# Shaping a minibinder for an ArsR family regulator

The target is a DNA-binding transcriptional regulator of the ArsR family, from the Sinorhizobium/Ensifer group. The site is a mostly helical surface on which leucines, alanines and aromatic side chains lie among charged residues.

Target sequence: MISALDDTLLALADPTRRRIFEVLFAGESSVAEVATAIGAEQDELSNHVVILEEAGLITRRRQGNGEFIAADPTPLEVAAEWINTNRELWAMRSQIEETGPAPASPQ

Starting minibinder, 74 residues: GPDERAVYRSLGPEARRAFREIFRDYGPPLLEFAVRVAREHPDEDSLDELLIVIASLLWWADIRSGRRPPRAAQ

Folding the sequences together gives this model.
Amino acid sequence: MISALDDTLLALADPTRRRIFEVLFAGESSVAEVATAIGAEQDELSNHVVILEEAGLITRRRQGNGEFIAADPTPLEVAAEWINTNRELWAMRSQIEETGPAPASPQ
Amino acid sequence: GPDERAVYRSLGPEARRAFREIFRDYGPPLLEFAVRVAREHPDEDSLDELLIVIASLLWWADIRSGRRPPRAAQ
């Protein structure tokens, strides 16, 4: 879905949210552990976690009095498949519709 | 082209690296996609960040599919 892809991109268009997600790829963690790992305030982290959760990039799990978050790579897999499908089509169109034999790179 | 040079000059250093990687490895149509997405979300400083995210996704997707070996990232 185009809107789901946009949601994924926008959720990760923040360096703090990318750091959070990278920490969680190493394993499920508490919010406090992630905050420590990235050097952020827990209150600031809570807002980022909500944004990531709304995009489907993380899940929450409660166990006793603890709350844990884990990376869910599914939206990234969907985005990667969409990009891979489209880049082959875009490459084929660019080669057919090029005005010259080799497009110039930025100098 | 000239439009791509103007966009490149407007970017910060990290986004310039992402721009070069996208252009080198995937060509102008994917860069045009990134600019379109950024323009649909004008109340963020999103072109730089979107280029960085797209380059990261492309790199990750290539590694996951076996098209690129893992590199010493981070």

All the structures and binding effects described here come from computation, and none has been measured.

The starting binder, which is the first running best, meets the target mainly through its third and fourth helices. Helix 3 lies against target Leu5, Trp82 and Trp90, while helix 4 covers a patch that includes target Leu9, Leu12, Ala13, Leu76 and Ile83. Every mutation is made in the binder, on the running best.

## Design 1

Histidine 41 to tyrosine and leucine 58 to tyrosine leave predicted binding essentially unchanged. The loop tyrosine at 41 rests on target Leu10, as the histidine does. On helix 4, Tyr58 gives up the leucine's contact with target Ile83 and only grazes target Arg87. Neither mutation is kept.

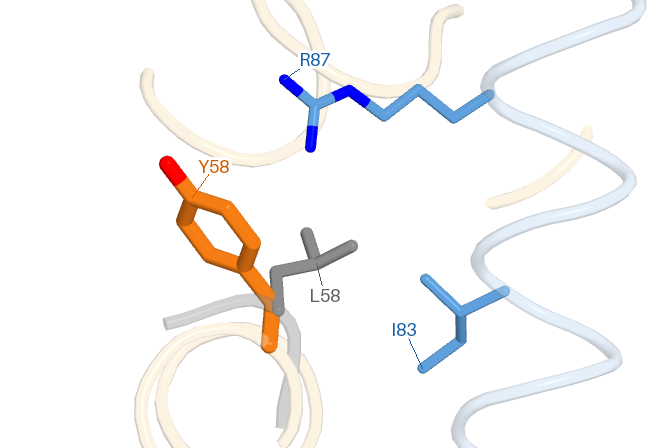
Leucine 58 to tyrosine beside target Ile83 and Arg87, with the old side chain gray, the new one orange and target residues blue. Only one of the repeated predictions is pictured each time, with dashes for its possible hydrogen bonds; some don't hold up in repeat predictions, and the text doesn't count them.

## Design 2

With proline 29 to arginine, histidine 41 to arginine and glutamate 49 to glutamine, the design scores below the running best. No reliable complex emerges. The original residues touch target Trp90, Leu10 and Arg18, respectively, and neutral glutamine cannot keep the salt bridge to that arginine, which is one possible cost.

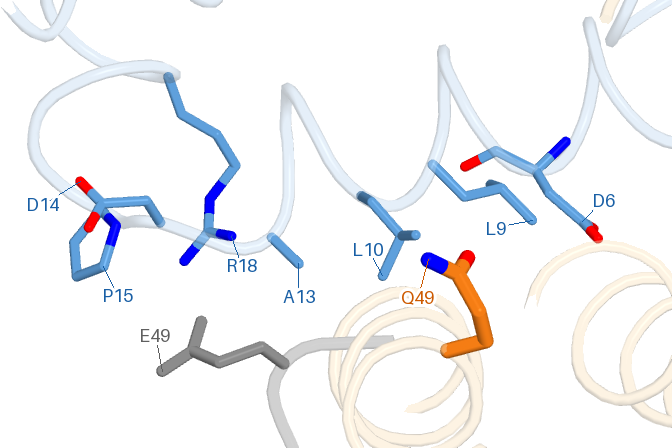
Glutamate 49 to glutamine, laid onto the earlier pose near target Ala13, Pro15 and Arg18.

## Design 3

Changing proline 29 to serine and arginine 67 to glutamine reduces predicted binding. The binder's placement becomes uncertain. Serine lacks the ring that sits against target Trp90, and glutamine lacks the charge that pairs with target Glu88, so either loss could matter.

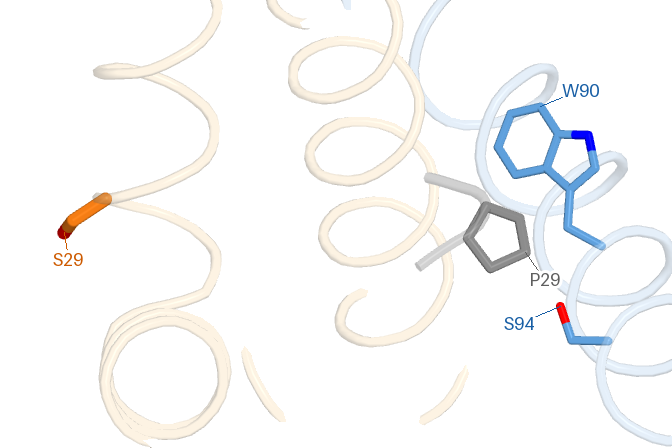
Proline 29 to serine, laid onto the earlier pose near target Trp90 and Ser94.

## Design 4

Proline 29 to valine, leucine 30 to glutamate and leucine 58 to tyrosine give a design predicted to bind worse. It has no dependable binding geometry. In the running best, Pro29 and Leu30 both lean on target Trp90, and a charged glutamate is probably a poor partner for that aromatic surface.

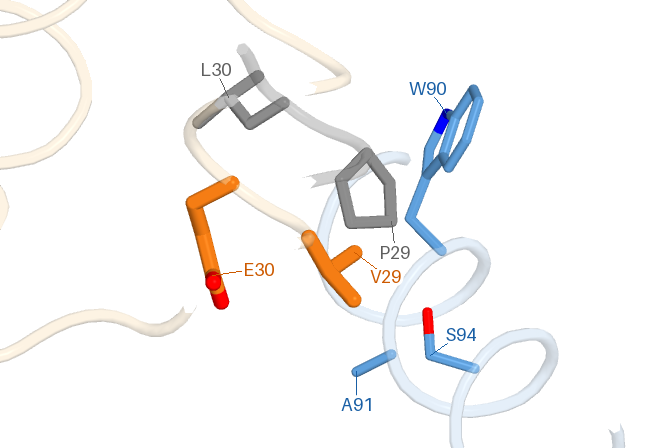
Proline 29 to valine and leucine 30 to glutamate, with target Trp90, Ala91 and Ser94.

## Design 5

Histidine 41 to asparagine, paired with glutamate 49 to aspartate, scores below the running best. The complex cannot be modelled with confidence. Both replacements are smaller: asparagine may cover target Leu10 less well, and aspartate, although still negative, may fall short of target Arg18.

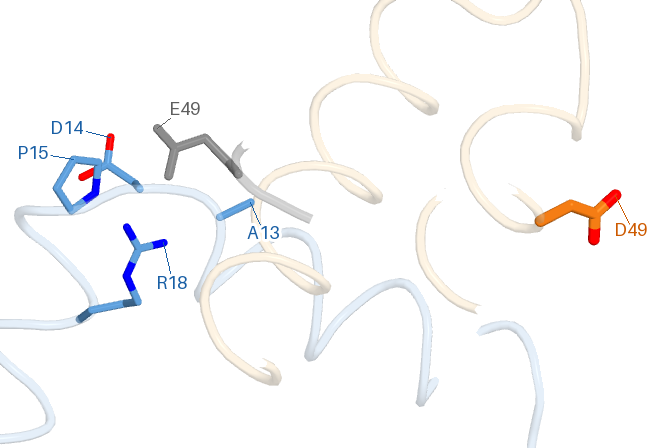
Glutamate 49 to aspartate, laid onto the earlier pose near target Ala13, Pro15 and Arg18.

## Design 6

Phenylalanine 33 to leucine and serine 65 to aspartate greatly improve predicted binding, and this design becomes the running best. On helix 3, Leu33 retains the contacts with target Leu5 and Trp82 and trades target Trp90 for Leu9. On helix 4, Asp65 forms a hydrogen bond to target Asn84, where serine has no steady partner.

Leucine may fit among the target's leucines more easily than a flat ring does, and a carboxylate is a good acceptor for an asparagine amide. Because the mutations arrive together, their contributions cannot be separated.

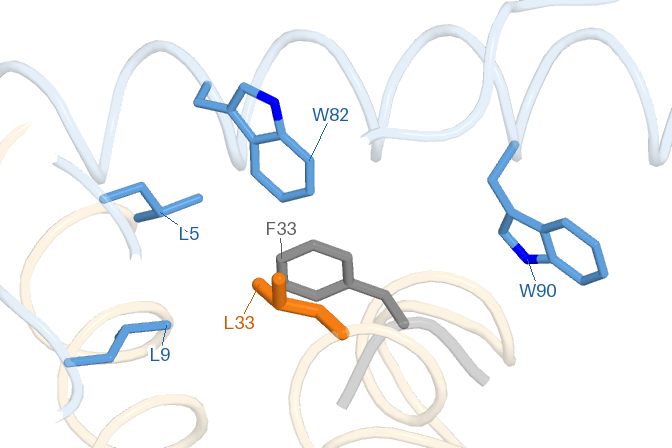
Phenylalanine 33 to leucine among target Leu5, Leu9, Trp82 and Trp90.

## Design 7

The combination of tyrosine 26 to lysine, leucine 30 to tyrosine and arginine 36 to valine scores far below the running best. With no trustworthy pose, only the old contacts offer clues. Lysine would bring positive charge toward target Arg87, tyrosine might crowd target Trp82 and Ile83, and valine cannot maintain the salt bridge to target Asp6.

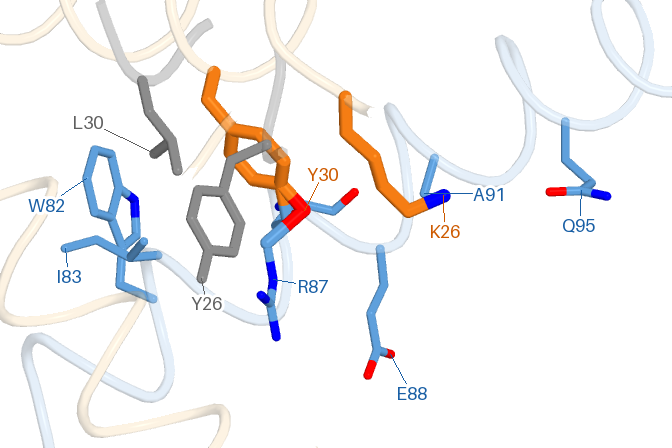
Leucine 30 to tyrosine and tyrosine 26 to lysine, with target Trp82, Ile83 and Arg87.

## Design 8

After glutamate 49 to isoleucine, arginine 64 to leucine and arginine 67 to phenylalanine, predicted binding is sharply reduced. The binder finds no convincing position. These nonpolar side chains can supply neither Glu49's salt bridge to target Arg18 nor Arg67's side-chain capacity to hydrogen bond with target Asn84, which may explain part of the drop.

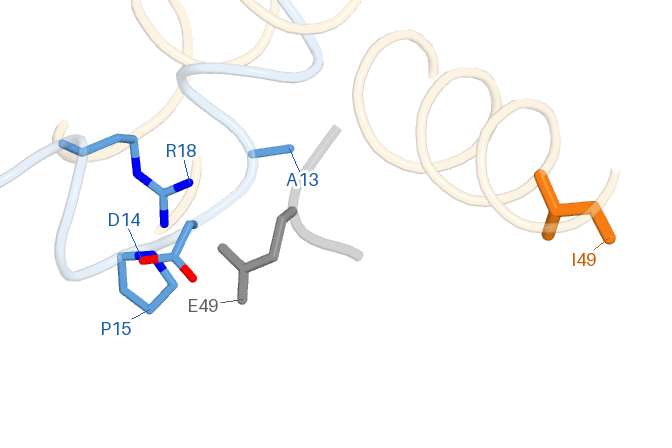
Glutamate 49 to isoleucine, laid onto the earlier pose near target Ala13, Pro15 and Arg18.

## Design 9

A design carrying proline 28 to leucine, leucine 57 to isoleucine and arginine 67 to threonine is predicted to bind far worse. The binder shifts, with position 28 leaving target Trp90 and position 67 losing its hydrogen bond to target Asn84. Ile57 stays on target Leu76 and Ala79 but exchanges Ile83 for Ala80. Branching next to the backbone may suit this helical position poorly.

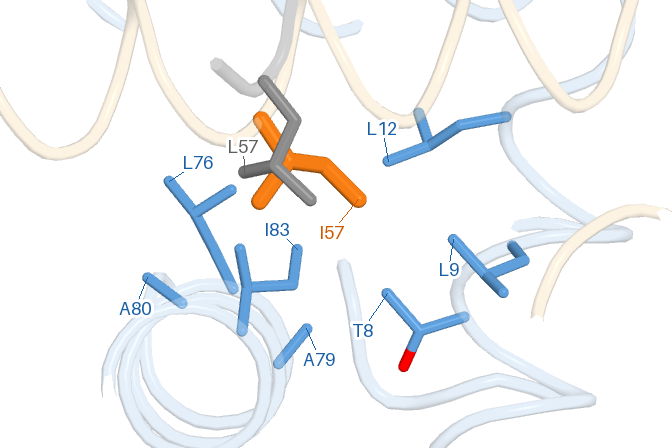
Leucine 57 to isoleucine among target Leu76, Ala79, Ala80 and Ile83.

## Design 10

Phenylalanine 23 to histidine, aspartate 45 to threonine and valine 53 to alanine together score above the running best, and all are carried forward. Thr45, in the loop before helix 4, gains a contact with target Leu10. Ala53 keeps target Leu12 and meets Ala13 in place of Leu9. Position 23 has no lasting target contact in either form.

The binder also resettles, bringing Tyr26 against target Ile83 and Asn84, and Leu57 against target Leu12. A smaller residue at 53 may let helix 4 sit closer, while threonine's methyl group offers a leucine more than a carboxylate can.

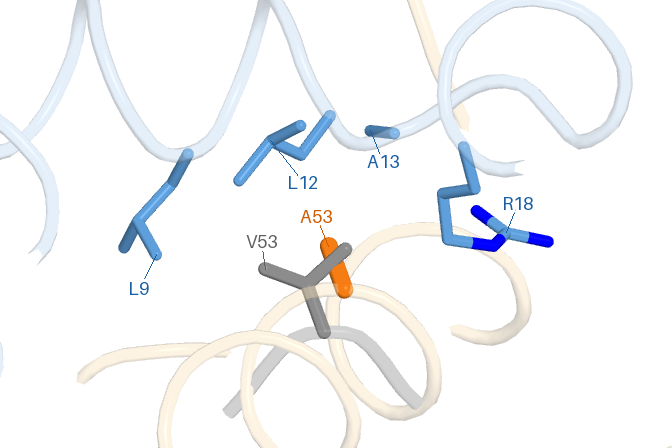
Valine 53 to alanine beside target Leu9, Leu12, Ala13 and Arg18.

## Design 11

Mutating glutamate 49 to isoleucine, leucine 50 to phenylalanine and leucine 57 to valine greatly reduces predicted binding. No pose is credible. The charge that pairs with target Arg18 is gone, phenylalanine may be too bulky against target Leu9 and Ala13, and valine may underfill the space among target Leu12, Leu76, Ala79 and Ala80.

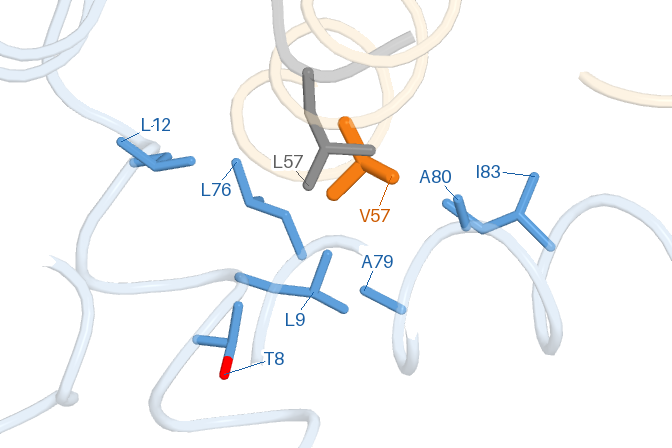
Leucine 57 to valine, with target Leu12, Leu76, Ala79 and Ala80.

## Design 12

With leucine 58 to phenylalanine, alanine 61 to tyrosine and arginine 71 to alanine, the binder is predicted to bind worse. Phe58 holds target Ile83 but loses Ala80, which Tyr61 now covers along with target Glu77. Ala71 forfeits a salt bridge to target Glu22. The added aromatic surface apparently fails to offset the losses.

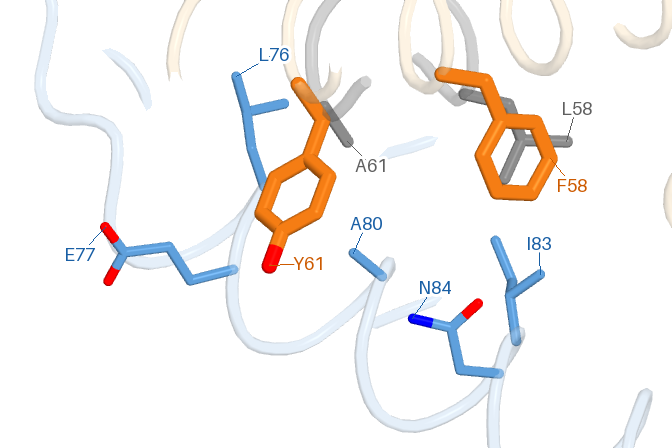
Leucine 58 to phenylalanine and alanine 61 to tyrosine, near target Glu77, Ala80 and Ile83.

## Design 13

Arginine 64 to tyrosine with arginine 67 to leucine scores about level with the running best, which stays in place. Tyr64 keeps target Phe25 but loses Pro73 and the salt bridge to Glu77. Position 67 gives up only a glancing contact with target Asn84. Neither arginine appears essential in this pose.

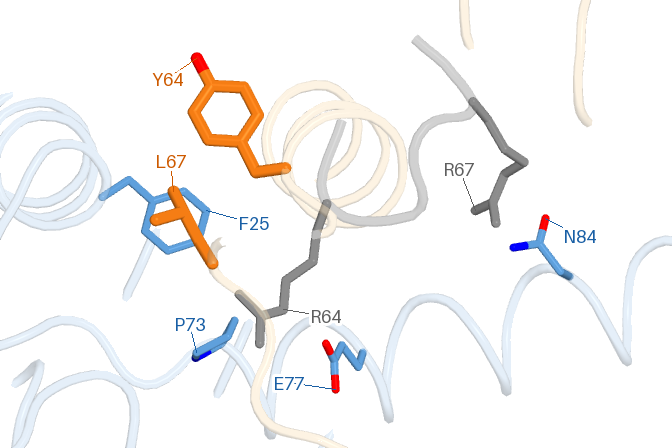
Arginine 64 to tyrosine and arginine 67 to leucine, with target Phe25, Pro73, Glu77 and Asn84.

## Design 14

Valine 37 to methionine and glutamate 49 to methionine reduce predicted binding. Met37 extends beyond target Leu10 to Asp6 and Leu9, while binder Leu50 loses its hold on that same Leu9. Met49 still touches target Ala13 but cannot pair with Arg18. Wider nonpolar contact seems a poor exchange for this salt bridge.

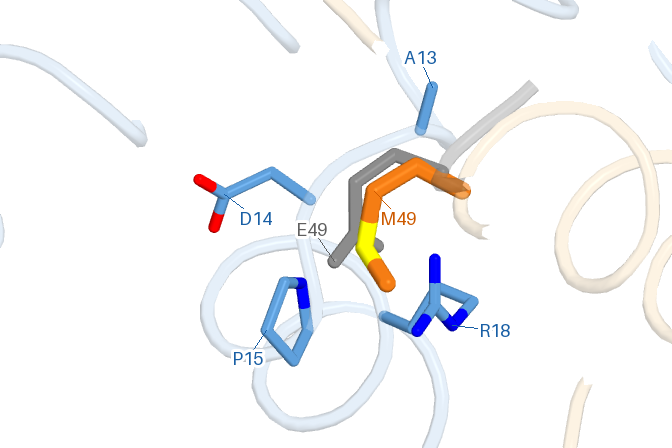
Glutamate 49 to methionine near target Ala13 and Arg18.

## Design 15

Introducing threonine 45 to valine and isoleucine 52 to aspartate puts the design below the running best. Val45 touches target Ala13 as well as Leu10. Asp52 replaces isoleucine's packing against target Arg18 with a salt bridge, but binder Glu49 loses its own, suggesting that the two acids compete. Binder Pro29 also leaves target Trp90.

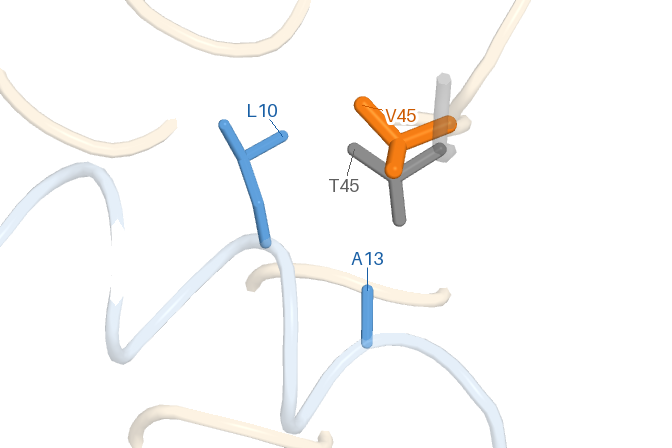
Threonine 45 to valine beside target Leu10 and Ala13.

## Design 16

Glycine 12 to serine and arginine 64 to tryptophan make little difference to predicted binding, and neither is kept. Position 12 remains off the interface. Trp64 loses the salt bridge to target Glu77 but adds target Phe21 and Leu76 to its contacts with Phe25 and Pro73. These effects may cancel, or the position may contribute little.

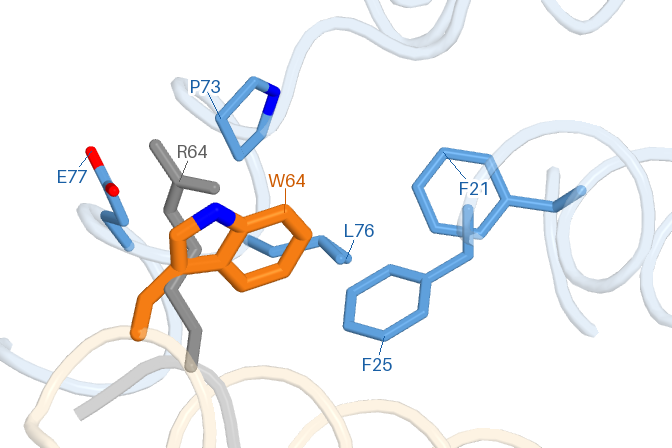
Arginine 64 to tryptophan among target Phe21, Phe25, Pro73, Leu76 and Glu77.

## Design 17

With glutamate 4 to leucine and leucine 30 to alanine, the design is predicted to bind better and becomes the running best. Ala30 keeps target Ile83 and releases Trp90. Its helix 3 neighbors gain contacts: Pro28 with target Trp90, Pro29 with target Asn86, and Leu33 with target Leu9.

Trimming position 30 plausibly lets the helix settle against the target. Position 4 makes no steady contact before or after, although an effect on the binder's own fold cannot be excluded.

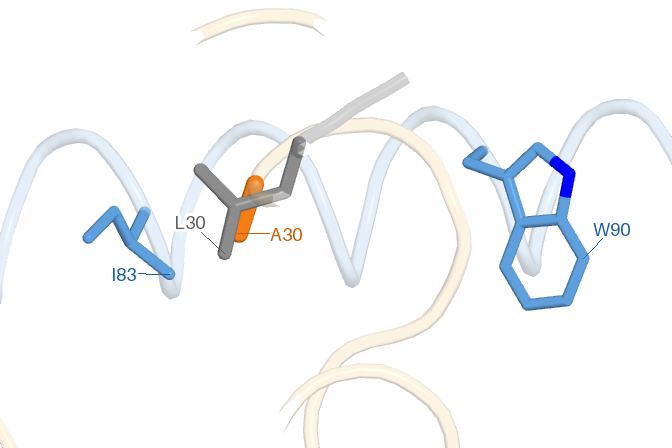
Leucine 30 to alanine beside target Ile83 and Trp90.

## Design 18

Proline 29 to serine, leucine 58 to isoleucine and tryptophan 60 to phenylalanine score below the running best. Ser29 loses target Trp90 and merely brushes Trp82 and Asn86, while Ile58 loses target Ala80. Phe60 retains most of tryptophan's partners but misses target Leu12 and Arg18. Thinner packing on both helices is a likely cause.

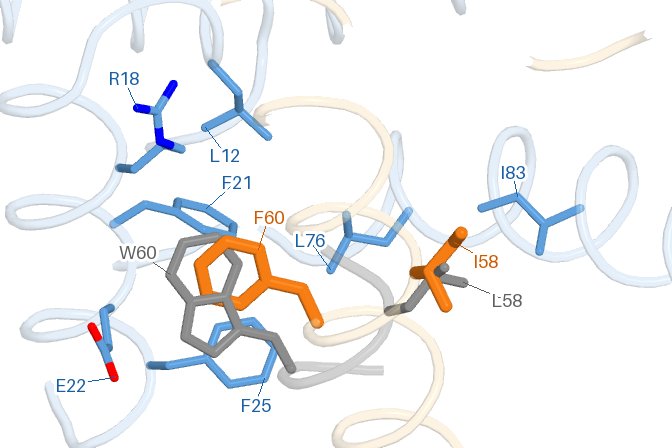
Tryptophan 60 to phenylalanine and leucine 58 to isoleucine, with target Leu12, Arg18, Phe21, Phe25 and Ile83.

## Design 19

Following threonine 45 to tyrosine and glutamate 49 to glutamine, predicted binding is much reduced. Tyr45 adds contacts with target Ala13 and Asp14 and a hydrogen bond to Arg17, but Gln49 has no salt bridge to target Arg18. The binder moves, taking Leu50 and Ala53 off target Ala13, and Leu57 off target Leu12. The large loop residue may gain its contacts at the expense of helix 4.

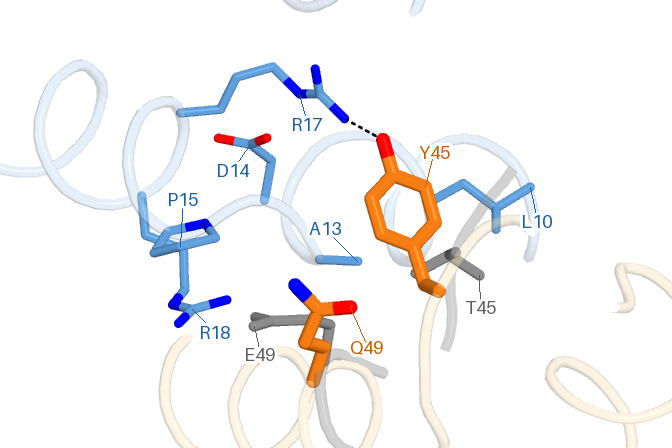
Threonine 45 to tyrosine and glutamate 49 to glutamine, near target Leu10, Ala13, Arg17 and Arg18.

## What the target wants from a binder

The overall best is design 17, which scores far above the start and has a confidently predicted interface. It carries the mutations of designs 6, 10 and 17, giving the binder Leu4, His23, Ala30, Leu33, Thr45, Ala53 and Asp65.

Final sequence: GPDLRAVYRSLGPEARRAFREIHRDYGPPALELAVRVAREHPDETSLDELLIAIASLLWWADIRDGRRPPRAAQ

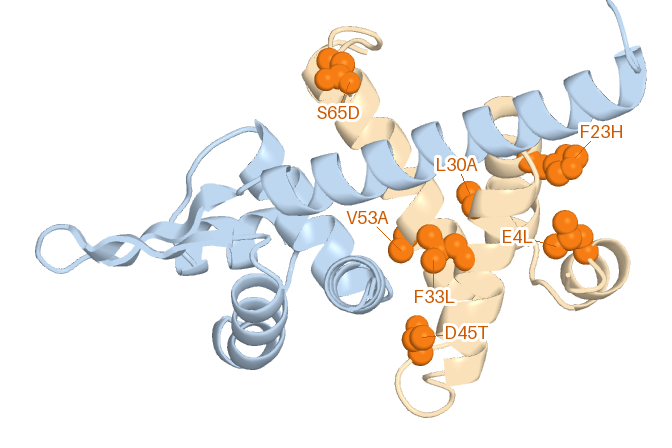
The final complex, with the target pale blue, the binder pale orange and side chains that differ from the start as orange spheres.

The predictions favor a closely fitted nonpolar face on helix 4. Leu50 covers target Leu9 and Ala13, Leu57 spans target Leu12 and Leu76, Leu58 meets target Ala80 and Ile83, and the broad ring of Trp60 reaches from target Leu12 to Phe25. On helix 3, they favor prolines at 28 and 29 against target Trp90, and leucine at 33 among target Leu5, Leu9 and Trp82. Alanines at 30 and 53 and threonine at 45 accompany improvements, although none is tested alone.

Among the binder's charges, Glu49 facing target Arg18 has the most consistent support: every design that replaces it scores lower, always with other mutations present. Position 64 is more permissive, accepting tyrosine or tryptophan without predicted gain. The predictions argue against a competing acid at 52, a charged or bulky residue at 30, replacing either helix 3 proline, and branching near the backbone at 57. Above all, they disfavor bulk that adds local contacts while displacing the helices that carry the interface.